The target is a head-to-tail adaptor, or possibly one domain of it.

Target sequence: MINDTDKAVTLEFPDAETAYAGAPSVIGEIGWVAEQAALRPIGVQLGREFWLRKAAVLDRIALNEVAEYSAEVAEDAVQAAASAALRLIEFDEQNHNDSGRSGPGSLRFWDPIVGAGRRAYVRQQYLSWSLSQGS

Starting binder sequence: MARSLAAELLELDELVKALKSSSDDDGDDDDEREPLLRRFYRKFIDFLRRFDREFRRELRRRRRR

Predicted structure:
């Protein structure tokens, strides 16, 4: 039953386990992100890696909260993750990273999608970024 | 008297130290660690919301000038 369509969907819409398989610990990622944010001089821009890793760690926190607690308790983390995903999308739009790719790689695909879709963009982009670091 | 992000980072660092002293990648001690971890996540989320507000305020000021 394995076919090319199933593999293509997995790579375009990876689940969190696949997306974050190579990710450092959540605690370590929090430390890195917080340090980048707090130590940024006024007026200095943060690069894409910051926005991506910020969105990814918040996605991972939200997934942990949903798995462990009620929806009411997890709602704050979920909203933070969706907001961070939006910041990454905005960064990519501003830097013209959408070079005519169609489907999930296109920023226009993600604009009308609710918060869950924004987090899916993060997982796809994180997986792609992670693979580019190893290869 | 708003606190700076640098002061907030110090608070996060204190929680990281507490988590490292109570956490063990080989161990499973969730009863004592989980309330601390939840407080840590909450503090981090609040920290980033403050960062987002300040960063976006900077962008609006630059765009206006």
């Amino acid at each position: 039953m394995i076919n090319d369509t199933d593999k293509a969907v997995t790579l375009e819409f990876p689940d969190a386990e696949t997306a974050y398989a190579g990710a450092p610990s959540v605690i370590g990622e929090i430390g890195w992100v917080a340090e980048q944010a707090a130590l940024r001089p006024i007026g200095v821009q943060l690069g894409r890696e910051f926005w991506l890793r910020k969105a990814a760690v918040l996605d991972r926190i939200a997934l942990n909260e949903v798995a462990e607690y009620s929806a009411e308790v997890a709602e704050d983390a979920v909203q933070a993750a969706a907001s961070a995903a939006l910041r990454l999308i905005e960064f990519d739009e501003q830097n013209h990273n959408d070079s005519g790719r169609s489907g999930p790689g296109s920023l226009r695909f993600w604009d009308p999608i609710v918060g869950a879709g924004r987090r899916a963009y993060v997982r796809q982009q994180y997986l792609s970024w992670s693979l580019s670091q190893g290869s | 008297m708003a606190r700076s992000l640098a002061a907030e980072l110090l608070e996060l660092d204190e929680l990281v130290k507490a988590l490292k002293s109570s956490s063990d990648d080989d161990g499973d001690d969730d009863d004592e660690r989980e309330p601390l971890l939840r407080r840590f996540y909450r503090k981090f989320i609040d920290f980033l919301r403050r960062f987002d507000r300040e960063f976006r305020r900077e962008l609006r000021r630059r765009r206006r000038r």

All structures and outcomes here are computed predictions, not measurements.

Problem: The starting design is the running best. Determine whether predicted binding rises after the binder substitutions E34->M, F44->Y, F55->M and E58->D.

Solution: No, it is predicted to fall steeply. Binder Y44 fills the same site as F44, among target I30, V33, V57, L58 and I61, but brings a hydroxyl into hydrocarbon surroundings, a plausible cost. The shorter binder D58 keeps the salt bridge to target R40 but loses the hydrogen bond to the backbone of G43. No single substitution can be blamed, and the starting design stays.

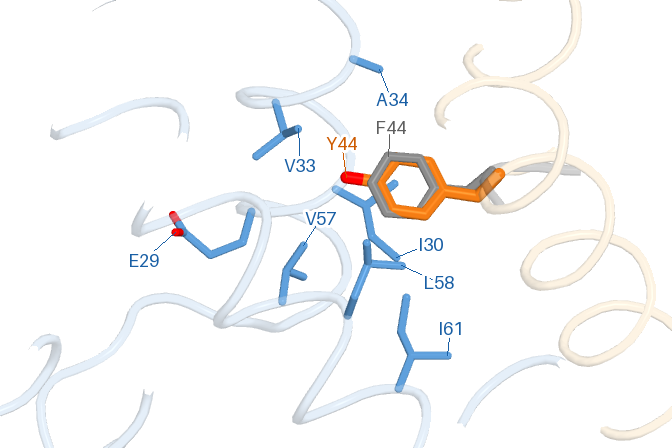
Binder F44->Y among target I30, V33, V57, L58 and I61, with the old side chain gray, the new one orange and target residues blue. These views use one predicted model apiece and draw its polar contacts as dashes; only those that persist from model to model count as bonds in the text.

Problem: Would L19->A, K20->R and L36->T in the binder help or hurt the modelled interaction?

Solution: Hurt, plainly, in the prediction. Binder L19 only grazes target I27, and alanine loses that touch, while positions 20 and 36 make no lasting contact before or after. The contacts explain little here; removing the leucines may loosen the binder's own helices. The variant is dropped.

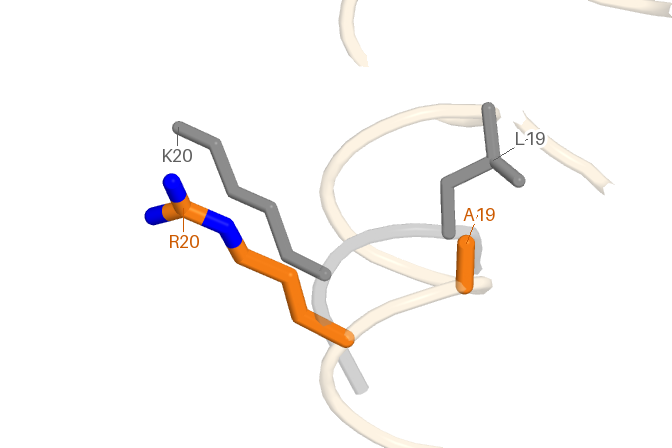
Binder L19->A and K20->R, with the old binder laid onto the new pose and no target residue near enough to draw.

Problem: What happens to predicted affinity when E34->P, L48->I, F51->Y and R62->L are introduced into the binder?

Solution: Predicted affinity falls. Binder F51 sits against target A37, L46, F50 and W51. Tyrosine there hydrogen-bonds to target R40 but leaves L46, and binder F55 loses its contact with R40. Binder I48 no longer reaches target V33, and proline at 34 may strain the second helix. None of these is kept.

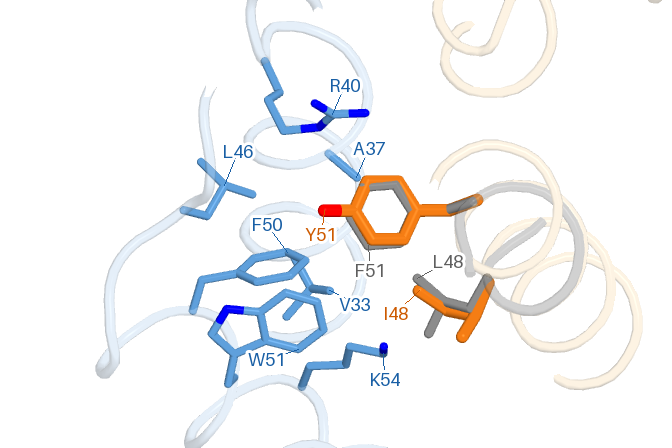
Binder F51->Y and L48->I near target V33, A37, R40, L46, F50, W51 and K54.

Problem: Determine whether predicted binding rises after E34->V, F47->Y and F51->I in the binder.

Solution: No, it falls sharply in the prediction, and the variant cannot be placed reliably on the target. In the running best, binder F47 covers target A34, A37 and A38, next to the F51 site. Altering both rings may disturb that nonpolar patch, but there are no trustworthy new contacts to check. The starting design remains.

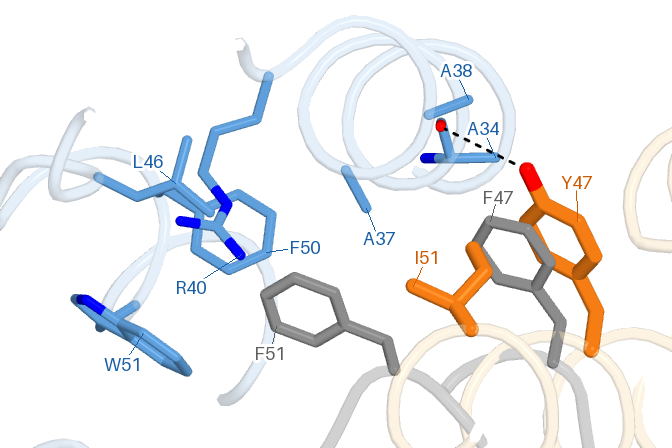
Binder F51->I and F47->Y near target A34, A37, A38, L46, F50 and W51.

Problem: Would the binder substitutions F44->H, L48->H, R49->N and F51->Y help or hurt the modelled interaction?

Solution: Hurt, and the predicted loss is large. The smaller, more polar binder H44 loses target V57 and I61. Binder N49 gives up the salt bridge to target D76, Y51 leaves target L46, and binder E58 loses its links to target R40 and G43. Binder H48 gains hydrogen bonds to target K54 and S83, which apparently do not compensate. The variant is discarded.

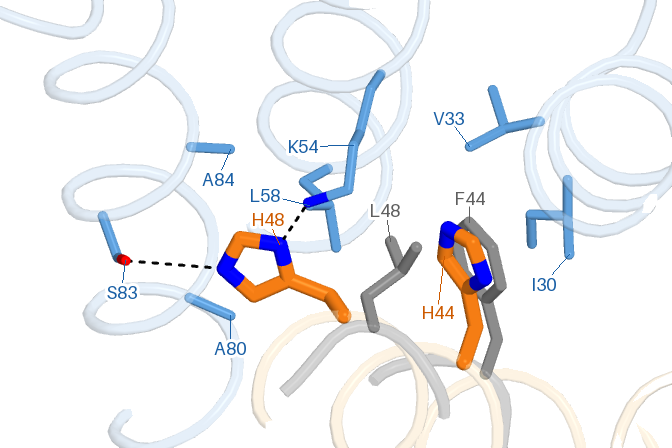
Binder F44->H and L48->H near target I30, V33, K54, L58 and S83.

Problem: What happens to predicted affinity when the binder receives L5->F, L9->I, E34->D and F44->H?

Solution: Predicted affinity drops steeply, and no dependable complex emerges. In the running best, first-helix L5 rests on target A38, and L9 on A34, E35 and A38. Reshaping both may spoil that fit, though histidine at binder 44 is again a suspect. Nothing carries forward.

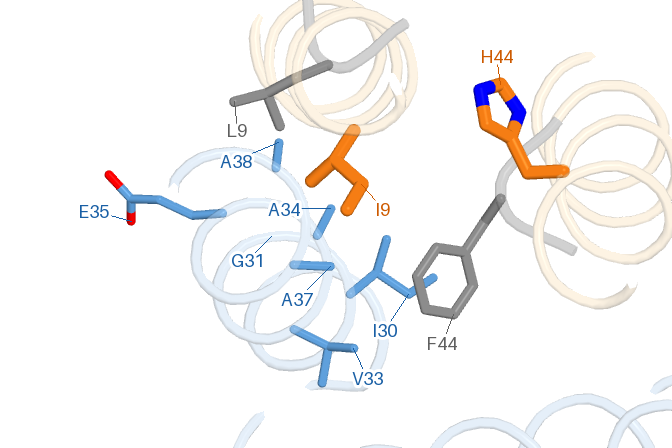
Binder F44->H and L9->I, laid onto the earlier design's pose, near target I30, V33, A34, E35 and A38.

Problem: Determine whether predicted binding rises after V16->L, R33->E, L48->M and R62->W in the binder.

Solution: No, it stays about flat in the prediction. Binder L16 meets target I27 as valine does. Binder M48 keeps target V33 and K54 but loses L58, while binder F44 picks up target A34. Positions 33 and 62 are marginal contacts to begin with. These look like even trades, and the starting design stays.

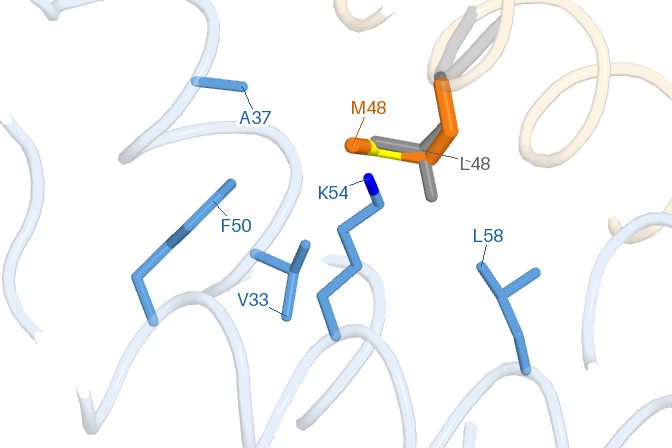
Binder L48->M beside target V33, K54 and L58.

Problem: Would L10->G, R38->H and F40->L in the binder help or hurt the modelled interaction?

Solution: Help, plainly, according to the prediction. Binder H38 keeps arginine's contact with target Y69 and adds a hydrogen bond to E65. The smaller binder L40 holds target I30 but releases I27, and position 10 stays off the interface. The new bond could contribute, but no substitution is isolated. All three carry forward in the new running best.

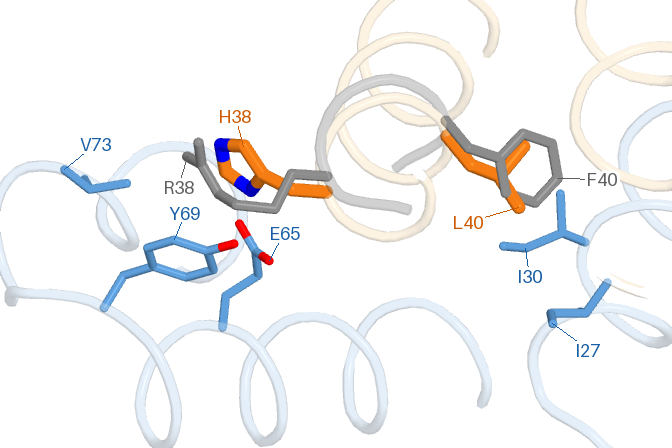
Binder R38->H and F40->L near target I27, I30, E65 and Y69.

Problem: What happens to predicted affinity when A6->S, V16->L, L37->P and D52->L enter the binder?

Solution: Predicted affinity falls far, with no credible placement on the target. In the running best, binder L37 lies against target I27, and binder D52 forms a salt bridge with target R87. Leucine cannot form that bridge, and proline lacks the backbone NH that a helix needs, making L37->P a likely culprit. The variant is dropped.

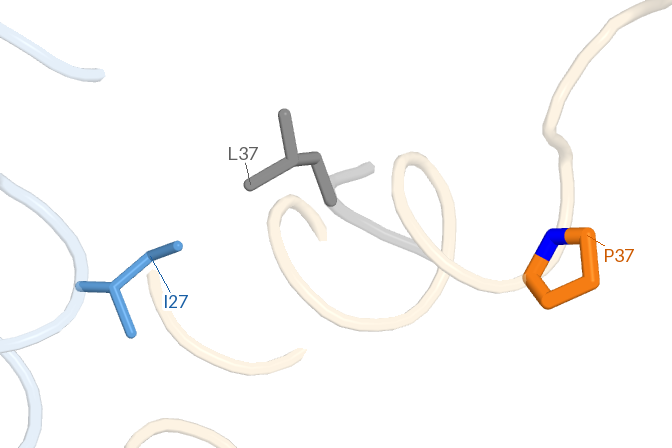
Binder L37->P, laid onto the earlier design's pose, beside target I27.

Problem: Determine whether predicted binding rises after the binder substitutions H38->R, L48->I and D52->Q.

Solution: No, predicted binding is essentially level. Binder R38 now forms a salt bridge with target E65, so histidine does not appear uniquely suited there. Binder Q52 trades the bridge to target R87 for a hydrogen bond to S83. Binder I48 keeps only target K54, while L40 gains target I27. The running best stands.

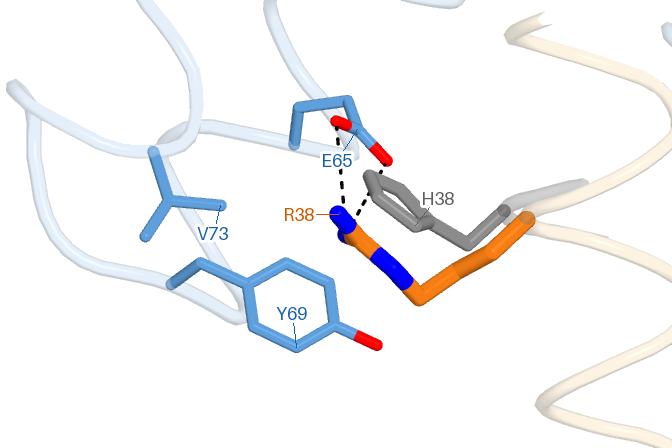
Binder H38->R near target E65, Y69 and V73.

Problem: Would A6->Q, L48->A and L59->V in the binder help or hurt the modelled interaction?

Solution: Neither, really, by prediction. Binder A48 loses target V33 and only brushes K54 and L58, suggesting that this position does not need bulk, although a new contact between binder L40 and target I27 may mask a cost. Position 6 still skims target A38, and 59 stays clear. The variant is not adopted.

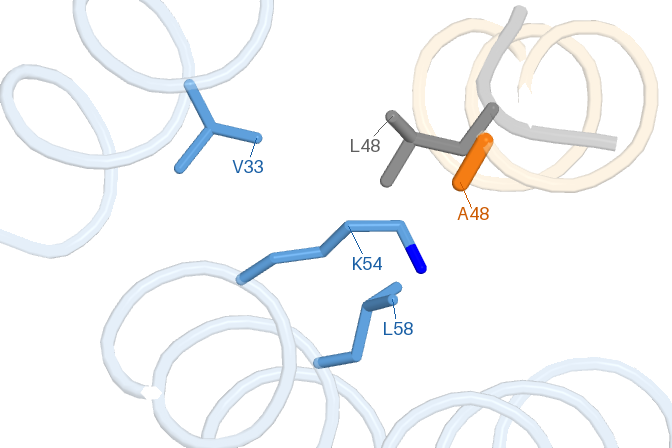
Binder L48->A near target V33, K54 and L58.

Problem: What happens to predicted affinity when E34->D, L37->M, F51->Y and R56->Q are introduced into the binder?

Solution: Predicted affinity declines. Binder Y51 hydrogen-bonds to target R40 but loses L46, F50 and W51, a seemingly poor exchange. Binder D34 gives up the hydrogen bond to target Y69 while keeping a negative charge near E68. Binder M37 retains target I27, and Q56 removes a like charge beside target R87 but hardly reaches it. The running best is unchanged.

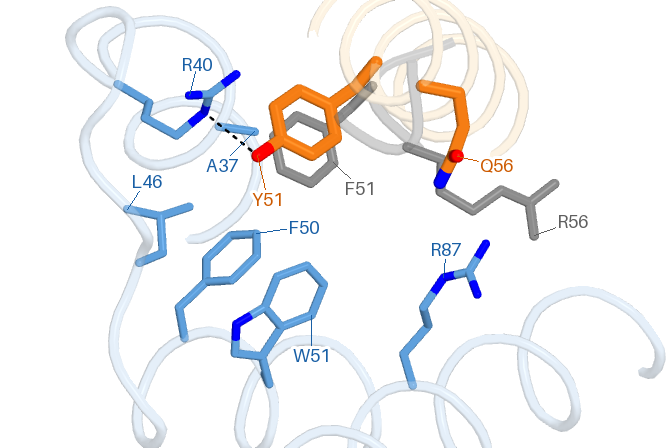
Binder F51->Y and R56->Q near target A37, R40, L46, F50, W51 and R87.

Problem: Determine whether predicted binding rises after V16->I, D24->A, E34->L and L48->I in the binder.

Solution: Yes, it is predicted to rise plainly. Binder L34 loses the hydrogen bond to target Y69 but keeps contact with E68, without a negative charge beside E65 and E68. That relief may help, though other uncharged residues at 34 appear in poorer variants, alongside other changes. Binder I16 stays on target I27, I48 keeps target K54 and L58 without V33, and position 24 remains out of contact. All four carry forward in the new running best.

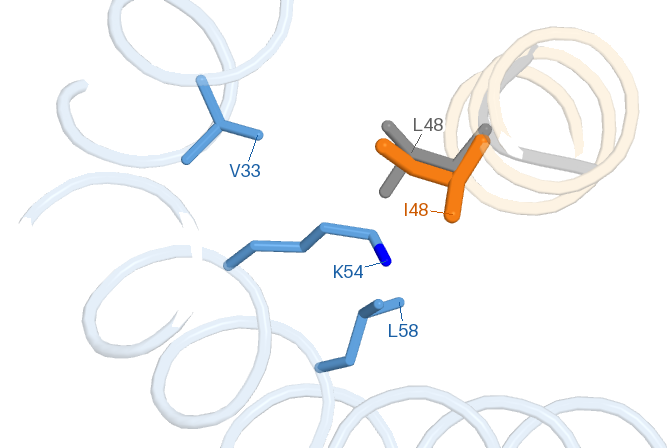
Binder L48->I beside target V33, K54 and L58.

Problem: Would the binder substitutions A6->M, D30->R and R42->K help or hurt the modelled interaction?

Solution: Neither, really; the prediction hardly moves. Binder M6 reaches target A38 and L39, K42 gains a salt bridge to target D76, and position 30 stays away. The contacts do not explain why these additions bring no gain. The variant is set aside.

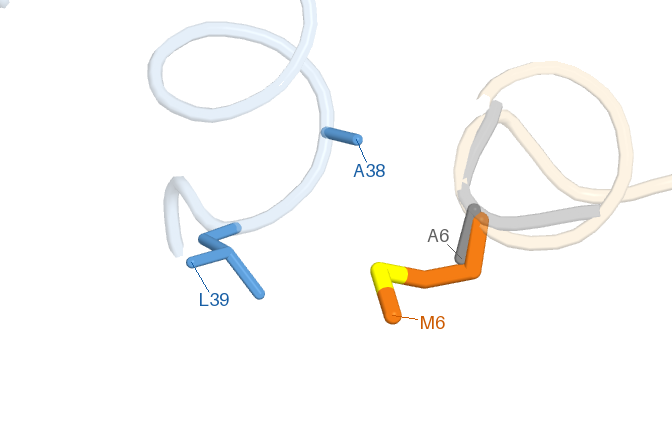
Binder A6->M beside target A38 and L39.

Problem: What happens to predicted affinity when the binder takes I16->G, R33->I, H38->M and R49->S?

Solution: Predicted affinity goes down. Binder G16 nearly loses target I27, and glycine may weaken the helix. Binder M38 still lies against target E65 and Y69 but without the hydrogen bond. Binder S49 loses both the salt bridge and the backbone hydrogen bond to target D76. The causes cannot be separated, and the running best stays.

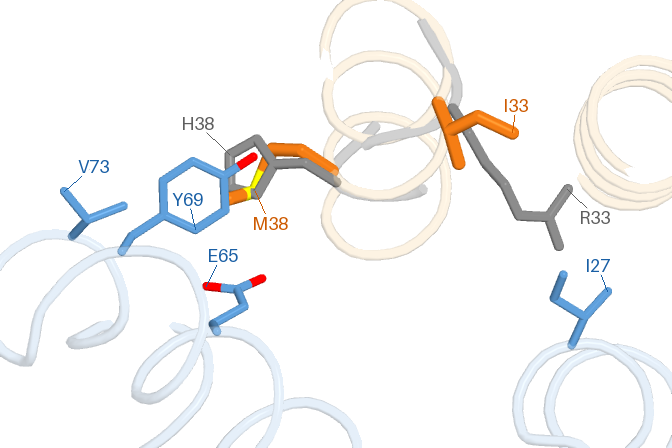
Binder H38->M and R33->I near target I27, E65 and Y69.

Problem: Determine whether predicted binding rises after F47->Y, R49->M and F55->M in the binder.

Solution: No, it holds about steady in the prediction. Binder Y47 loses target A37 and A38 but hydrogen-bonds to the backbone of A34. Binder M55 keeps target R40 and loses W51. Binder M49 leaves target D76, but binder R42 takes over the salt bridge, perhaps covering the loss. The variant is not kept.

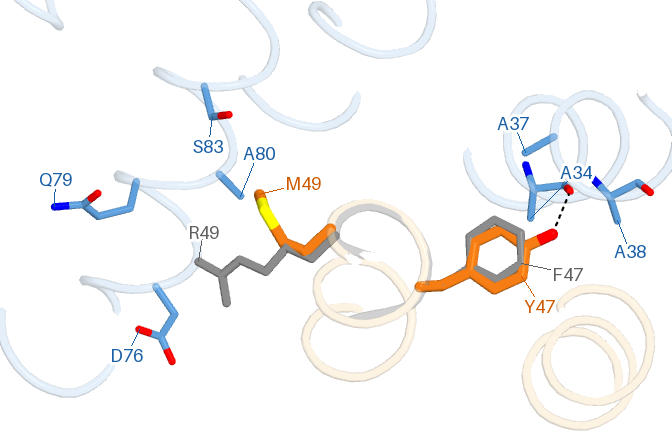
Binder F47->Y and R49->M near target A34, A37, A38 and D76.

The overall best design carries L10->G, V16->I, D24->A, E34->L, R38->H, F40->L and L48->I. It is predicted to bind far better than the start, with a confidently modelled interface.

Final binder sequence: MARSLAAELGELDELIKALKSSSADDGDDDDERLPLLHRLYRKFIDFIRRFDREFRRELRRRRRR

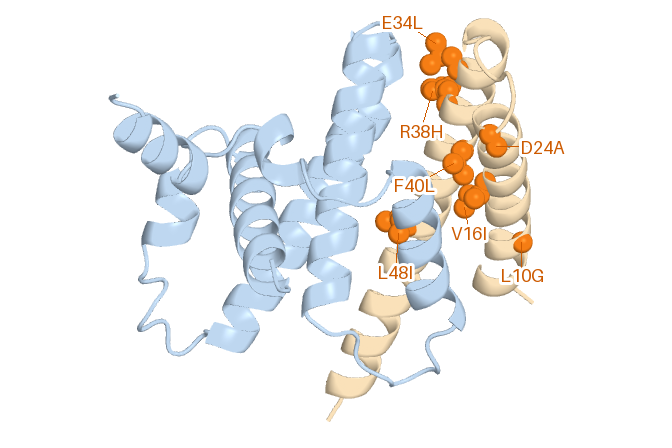
The whole final complex, with the target pale blue, the binder pale orange and side chains that differ from the start as orange spheres.

The predictions favor a nonpolar face on the binder's second helix, anchored by phenylalanines. Binder F44 sits among target I30, V33, V57, L58 and I61, and binder F51 against target A37, L46, F50 and W51. Every variant that changes either fares worse, though always with other substitutions present. Binder Y41 and I45 extend this face but are never varied, while 47, 48 and 55 tolerate some change. Aliphatic residues at binder 16, 19 and 37 cover target I27, and L5 and L9 cover target A38.

Around that face, the predictions favor histidine or arginine at binder 38 for target E65, a positive residue at 49 or 42 for target D76, and glutamate at 58 for target R40 and G43. More tentatively, they prefer leucine to an acid at binder 34, beside target E68. They argue against proline in the second helix, glycine at 16, and polar rings at 44 or 51, even when those offer a new hydrogen bond.